# Replacements in a minibinder against nitrogen regulatory protein

The target is the nitrogen regulatory protein of Pseudomonas aeruginosa.

Target sequence: MIRLEQILTPGRSLVNVPGGSKKRVLEQIANLVARELPEFDAQTIFENLVAREKLGSTGFGNGIAIPHCRLSGCQSPISAVLHLDAPVDFDALDGAPVDLLFVLLVPEAATEEHLELLRQIAAMLDRADVRDRLRSAPTAEALYQIVVDVQNGQ

Starting binder sequence: SNDPKSPAAVRALKRRSRALLAEKASSQREQIGTPATGENERHSRGLRNKWVDANWRLNEAENGIEAAAQ

Structure prediction before any mutation:
Amino acid sequence: MIRLEQILTPGRSLVNVPGGSKKRVLEQIANLVARELPEFDAQTIFENLVAREKLGSTGFGNGIAIPHCRLSGCQSPISAVLHLDAPVDFDALDGAPVDLLFVLLVPEAATEEHLELLRQIAAMLDRADVRDRLRSAPTAEALYQIVVDVQNGQ
Amino acid sequence: SNDPKSPAAVRALKRRSRALLAEKASSQREQIGTPATGENERHSRGLRNKWVDANWRLNEAENGIEAAAQ
Repeated sequence: MIRLEQILTPGRSLVNVPGGSKKRVLEQIANLVARELPEFDAQTIFENLVAREKLGSTGFGNGIAIPHCRLSGCQSPISAVLHLDAPVDFDALDGAPVDLLFVLLVPEAATEEHLELLRQIAAMLDRADVRDRLRSAPTAEALYQIVVDVQNGQ
Repeated sequence: SNDPKSPAAVRALKRRSRALLAEKASSQREQIGTPATGENERHSRGLRNKWVDANWRLNEAENGIEAAAQ
């Protein structure tokens, strides 16, 4: 079973991210991943995230989005977590603008293990106490550590 | 046709995803101020997992050409 601490890093955890628009948020995600993992092209990540989003919003509700897509050359899943400084319209069904994003990039030959990983992310973010903790994180390191603690039953 | 990546299949997945999320939100609103029960928690978990499965199928059905035409 893949654990979130294996696919998320403090370097892919950001707080106080400028919001602006859905497109700009997806662009910032792509740049964040490519900056830490320069073998991936930021434009390619961005295009894949936009293409997936056009099929149907990844807005989960309660101010949460879980952007996800397949990524060529990806050998194992990659996550990022971002808390925006202002909420952004993400076309979420409940009408709530999004300020908290949990990103999942998967290999092109994605497996049931990757689906289970998406289920775990959604289950974690469906908890109000978790959302409150993540939104209150003052630093990238705190944000990362909350994700690790929650997965470990804390 | 029966192609799971067809525009019709994608539209059906979109409708299912929206319906499941709406049902989940409605269920959560109805539970505000009531004691949590094992049945209520299993129902809410079931709706969430079905939403995730529908969204995952959209990720598997991704076709940049078809998505761009929408």

All structures and binding effects here are computed rather than measured, and experiments might show otherwise.

## W51->V and D53->W

The first mutant combines W51->V and D53->W in the binder's second helix, and the predicted effect is negative. It removes one aromatic side chain and puts another in place of an acid. Neither design can be placed reliably on the target, so no contacts explain the result. The starting design remains the baseline.

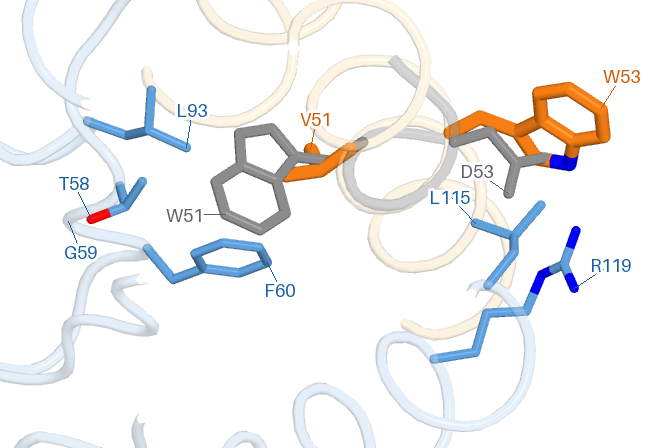
W51->V and D53->W, with old side chains in gray, new ones in orange, and target residues including F60, L93 and R119 in blue. Each close-up shows one of several predicted models, with close polar atoms joined by dashes; only those that persist from model to model count as bonds in the text.

## I32->R

With I32->R in the first helix, computed binding goes up. A hydrophobic side chain becomes long and positively charged, and the binder now takes a defined position on the target. The arginine itself makes no consistent contact, leaving the gain unexplained. This mutant becomes the baseline.

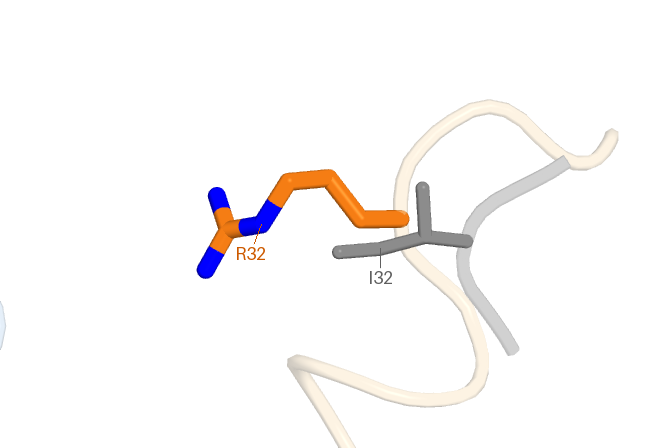
I32->R, with no target residue near enough to be drawn.

## V52->E

The replacement V52->E, in the second helix, is predicted to impair binding. The valine rests against target L118 and R119, whereas the glutamate mutant has no dependable placement. A likely reason is the cost of burying a carboxylate against leucine, even with an arginine nearby. The baseline keeps V52.

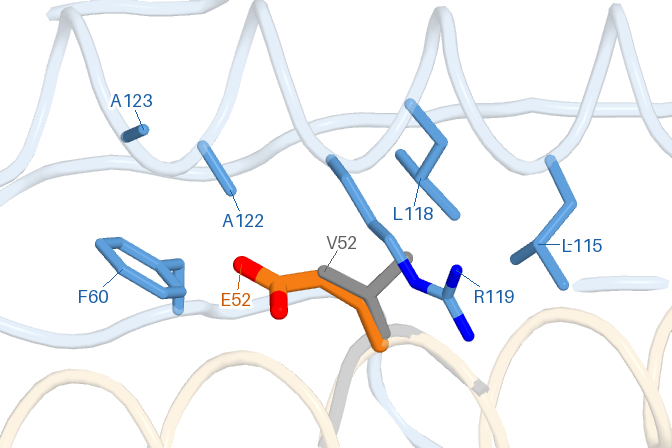
V52->E beside target F60, L118, R119 and A122.

## S17->K, L47->V and N63->H

This mutant joins S17->K in the first helix with L47->V and N63->H in the second, and computed binding goes up sharply. Binder S17 and L47 had no stable contacts; now K17 grazes target L55 and V47 lies against target L93. Binder H63 leans on target R70, which the asparagine only brushed.

The whole binder also shifts. Its K14, R18 and L21 leave target G56, L93 and F60, while its K24 and Q28 gain hydrogen bonds to the target backbone at S57 and D91. The new seating may account for the gain, but no single replacement can be credited. All three enter the baseline.

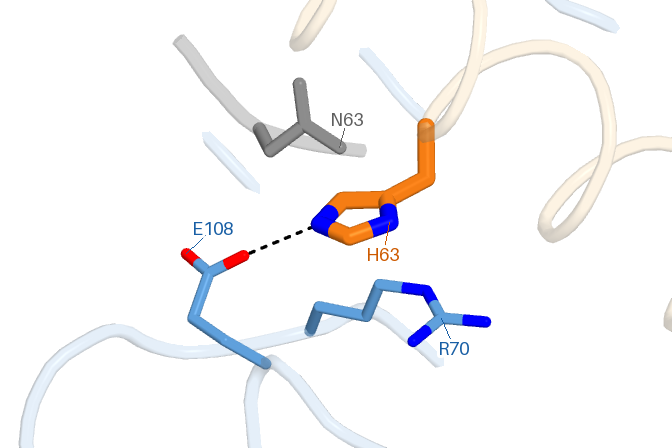
N63->H near target R70 and E108, with the old binder superimposed on the new pose.

## W56->H

For W56->H in the second helix, the predicted effect is strongly negative. The tryptophan spans a largely hydrophobic patch formed by target V106, A110, H114, L115 and L118. Histidine retains H114 and L115 and hydrogen-bonds to the backbone of target T111, but loses the rest of the patch. Its smaller, more polar ring probably covers this surface too poorly. Binder K24, Q28 and R32 also lose bonds to the target backbone. W56 stays.

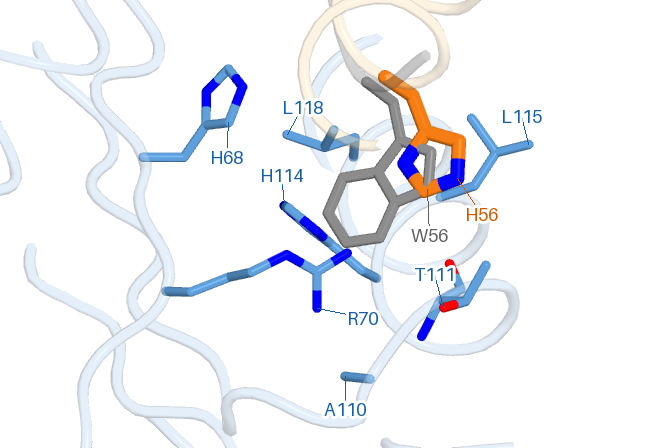
W56->H among target A110, T111, H114, L115 and L118.

## S27->L and S44->R

Together, S27->L in the first helix and S44->R in the second are predicted to improve binding. The leucine skims target L93, as the serine did, and the arginine just reaches target D94 from a position that had no regular partner. Elsewhere, binder Q28 gains hydrogen bonds to target D91 and the A92 backbone, and binder H63 to the target E108 backbone.

Both new residues favor helices more than serine does, and arginine complements the acidic loop nearby. Either effect might contribute, and the pair is carried into the baseline.

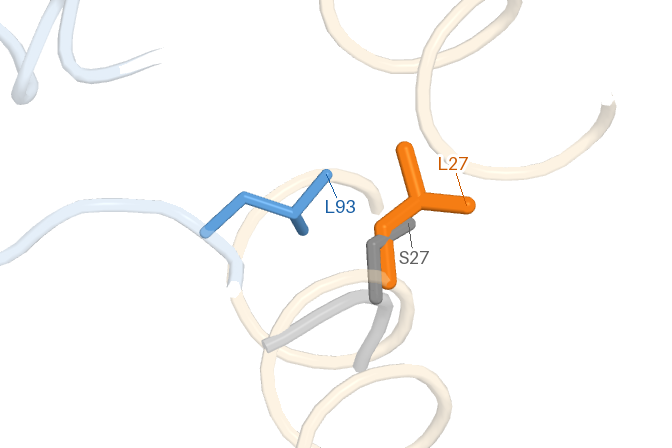
S27->L next to target L93.

## W51->F and V52->L

Computed binding is essentially unchanged by W51->F and V52->L in the second helix. Phenylalanine keeps the contact with target L93 but gives up target S57 and the hydrogen bond to the target G59 backbone, since its ring has no donor. Leucine preserves the valine's contacts with target F60, L118 and A122 and adds R119. Both replacements stay hydrophobic, which may explain the tolerance. Neither is adopted.

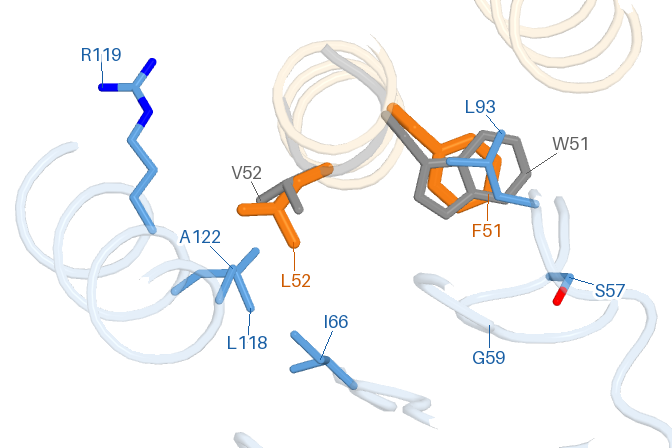
V52->L and W51->F with target S57, G59, L93, L118, R119 and A122.

## Q28->M, W51->F and H63->F

Combining Q28->M in the first helix with W51->F and H63->F in the second has a slightly negative predicted effect. Each removes hydrogen bonding: binder Q28 to target D91 and A92, W51 to target G59, and H63 to target E108. Packing persists, with M28 against target L93, F51 against target F60 and L93, and F63 against target R70 and E108. Nonpolar contact may nearly make up for the lost bonds, though the individual effects cannot be separated here. The baseline stands.

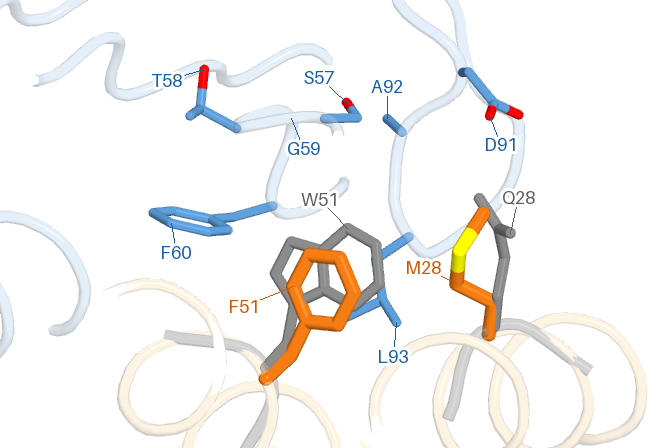
W51->F and Q28->M near target G59, F60, D91, A92 and L93.

## W51->L and W56->F

Computed binding goes down steeply when the second helix carries W51->L and W56->F. Leucine holds none of the tryptophan's contacts with target S57, G59 and L93. Phenylalanine still meets target A110, H114 and L115 but, like histidine before it, misses V106 and L118. This fits a need for a large ring at binder position 56, although either replacement could drive the loss. Both tryptophans are retained.

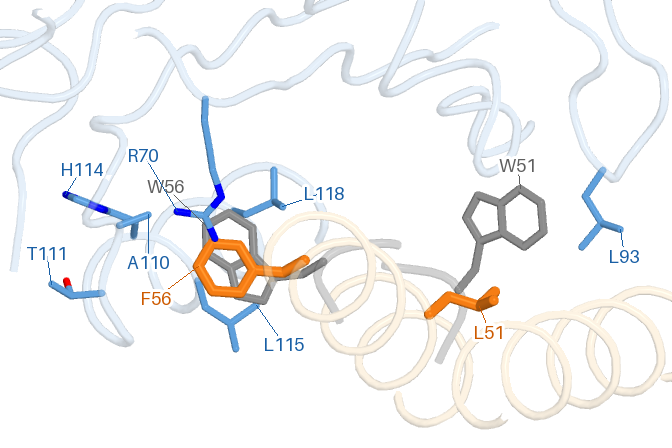
W56->F and W51->L with target L93, A110, H114, L115 and L118.

## R32->K

The first-helix replacement R32->K has a roughly neutral predicted effect. In the present baseline, the arginine forms a salt bridge with target D91, hydrogen-bonds to the backbone of target A92 and L93, and lies against target D94. Lysine keeps only the D94 contact. A positive charge near this acidic loop may therefore matter more than the exact bonds. R32 remains in place.

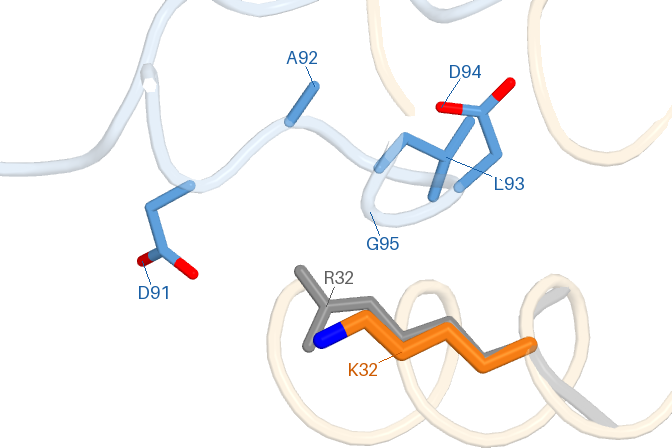
R32->K beside target D91, A92, L93, D94 and G95.

## K24->I and W51->F

With K24->I in the first helix and W51->F in the second, computed binding holds about level. The lysine donates hydrogen bonds to the backbone of target G56 and S57, but also sits near the positive target R52. Isoleucine makes no lasting contact, so lost bonding and relieved repulsion may offset each other. Binder F51 settles against target G59, F60 and L93 without the tryptophan's hydrogen bond. The baseline is unaltered.

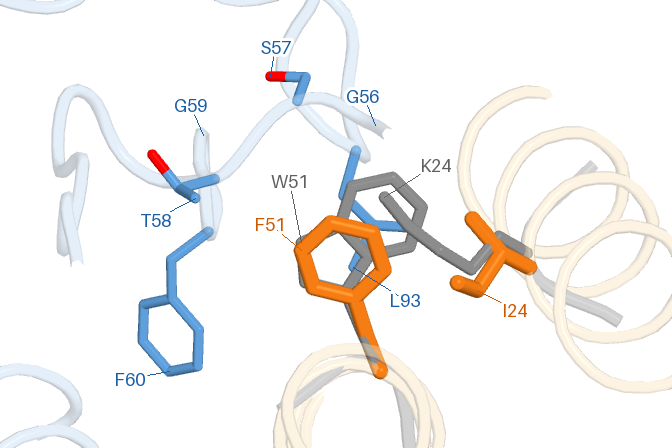
W51->F and K24->I near target G56, S57, G59, F60 and L93.

## E60->Y

Introducing E60->Y into the second helix is predicted to impair binding. It removes a negative charge close to target E112, which would ordinarily help, but the tyrosine makes only glancing contact with target R70 and A110. Binder N59 and H63 gain hydrogen bonds to target R70, while binder Q28 loses those to target D91 and A92. The bulky ring may alter how the binder sits, though the contacts give no clear cause. E60 is kept.

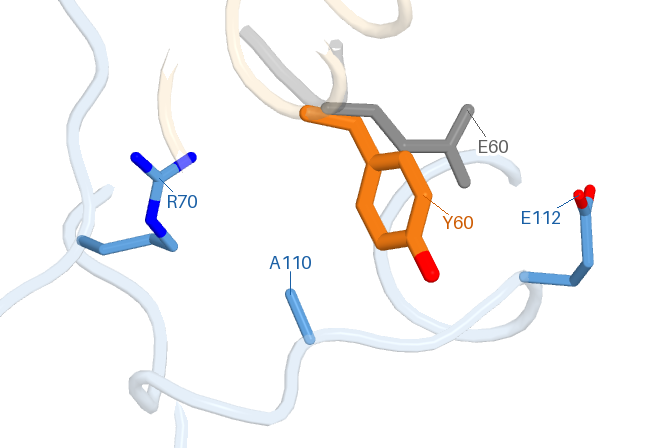
E60->Y with target R70, A110 and E112.

## Q28->M

On its own, Q28->M in the first helix leaves computed binding about the same. The glutamine hydrogen-bonds to target D91 and A92 and rests on target L93, whereas methionine only brushes these residues. The bonds thus appear dispensable, perhaps because they merely replace bonds to water. Their loss alone is unlikely to explain the decline with E60->Y. The baseline retains Q28.

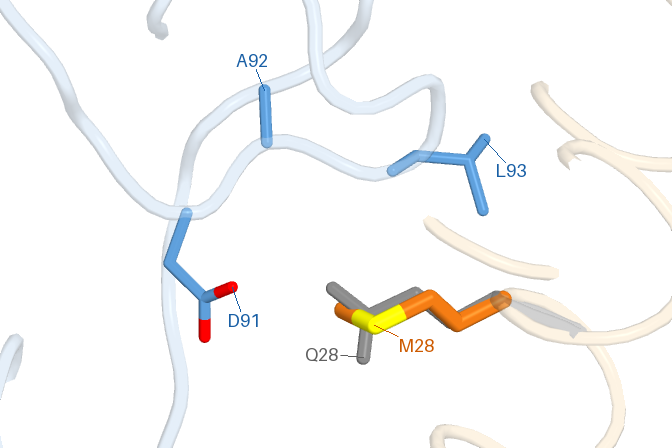
Q28->M beside target D91, A92 and L93.

## Q31->M and N59->G

Little change in binding is predicted for Q31->M in the first helix with N59->G in the second. Methionine, similar in length to glutamine, lies against the same target residues, L93 and D94. Glycine trades the asparagine's packing against target R52 for faint contact with target R52, L55 and R70. Neither amide seems essential, and neither replacement is carried forward.

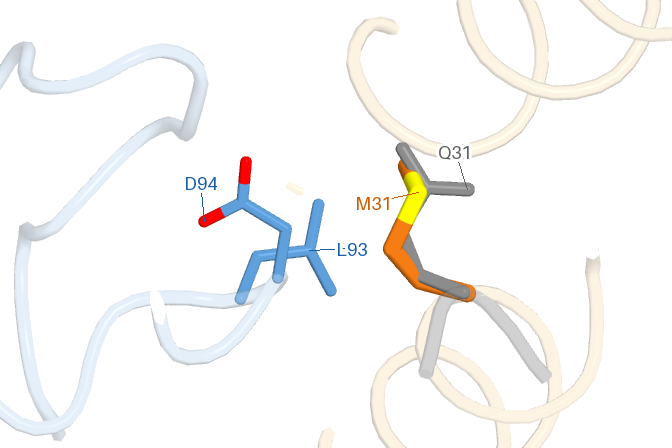
Q31->M next to target L93 and D94.

## W51->F

The predicted effect of W51->F alone is about neutral. This second-helix position loses its contact with target S57 and its hydrogen bond to the target G59 backbone, but the new ring fits against target G59, F60 and L93. Aromatic packing seems sufficient. That agrees with the poorer mutants containing valine or leucine here, although each had a second replacement. W51 stays in the baseline.

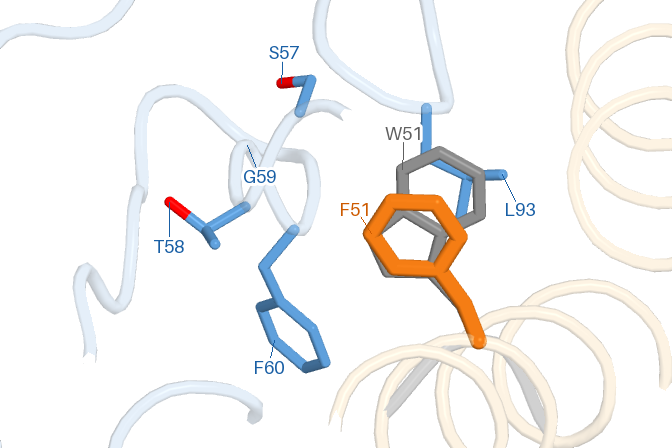
W51->F among target S57, T58, G59, F60 and L93.

## H63->N

Restoring the starting residue with H63->N, late in the second helix, makes no appreciable difference to computed binding. Asparagine loses the histidine's hydrogen bonds to target E108, but stays against target R70 and hydrogen-bonds to it, as does the backbone of binder N59. One set of polar contacts may substitute for another. Histidine is apparently not needed to sustain the earlier gain from the triple mutant, though the baseline keeps it.

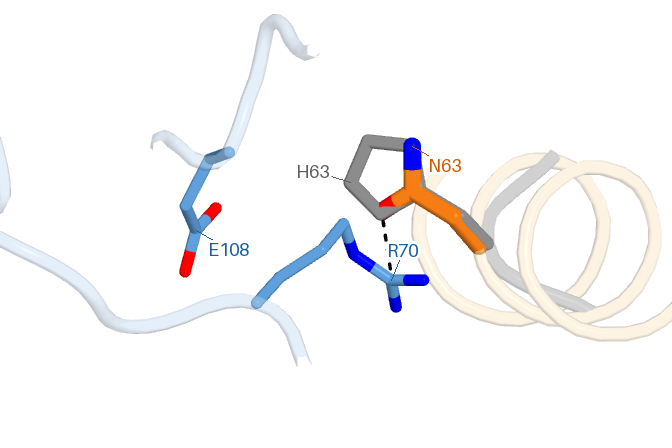
H63->N near target R70 and E108.

## Q28->K, N55->Y and E60->Q

The mutant with Q28->K in the first helix and N55->Y and E60->Q in the second is predicted to impair binding severely. Lysine exchanges the glutamine's contacts for a salt bridge with target D91. Binder Q60 removes the repulsion with target E112 and lightly touches target R70. Tyrosine lies against target T58 and H68, losing the asparagine's hydrogen bonds to target R52 and the S57 backbone.

Since binder position 28 tolerates methionine, a large ring in the polar site of N55 is a plausible cause, but no mutant isolates it. None of the three is kept.

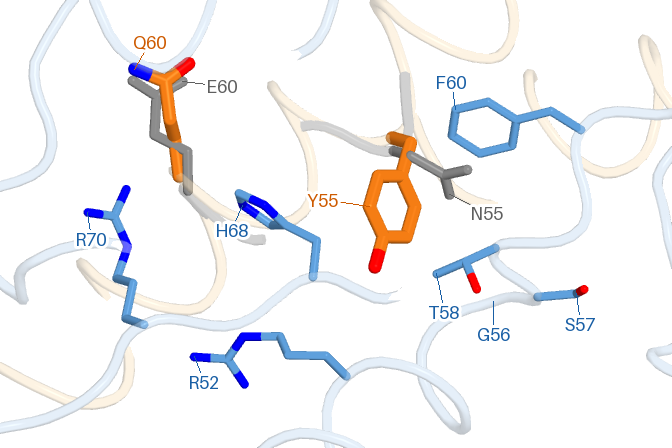
N55->Y and E60->Q with target R52, S57, T58, H68 and R70.

## The resulting design

The best design in the series carries S17->K, S27->L, I32->R, S44->R, L47->V and N63->H. Its predicted binding is far better than that of the start, and its interface is modelled with confidence.

Final binder sequence: SNDPKSPAAVRALKRRKRALLAEKASLQREQRGTPATGENERHRRGVRNKWVDANWRLNEAEHGIEAAAQ

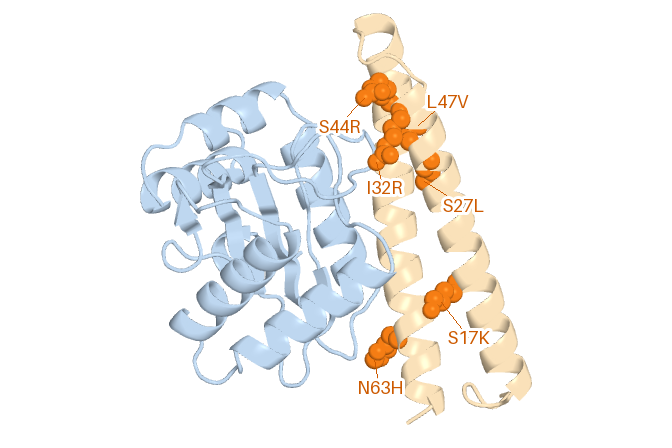
The whole final complex, with the target in pale blue, the binder in pale orange, and side chains that differ from the start as orange spheres.

## What this target wants from a binder

The predictions favor a hydrophobic core on the binder's second helix: tryptophan at 56 to reach target V106 and L118, an aromatic ring at 51 against target L93, and valine or probably leucine at 52 against target F60, L118 and A122. Beside this core, the compact binder N55 hydrogen-bonds to target R52 and S57. Binder R48, D53 and R57 form salt bridges with target D126, R119 and E112, respectively, though none of these polar positions is tested alone.

On the first helix, the predictions favor arginine or lysine at 32, facing the acidic loop around target D91 and D94. Binder positions 24, 28, 31, 59 and 63 appear more permissive.

The clearest choices to avoid are histidine at binder position 56, glutamate at 52 and tyrosine at 60. Combined mutants also argue, less firmly, against phenylalanine at 56, a nonaromatic residue at 51 and a bulky ring at 55.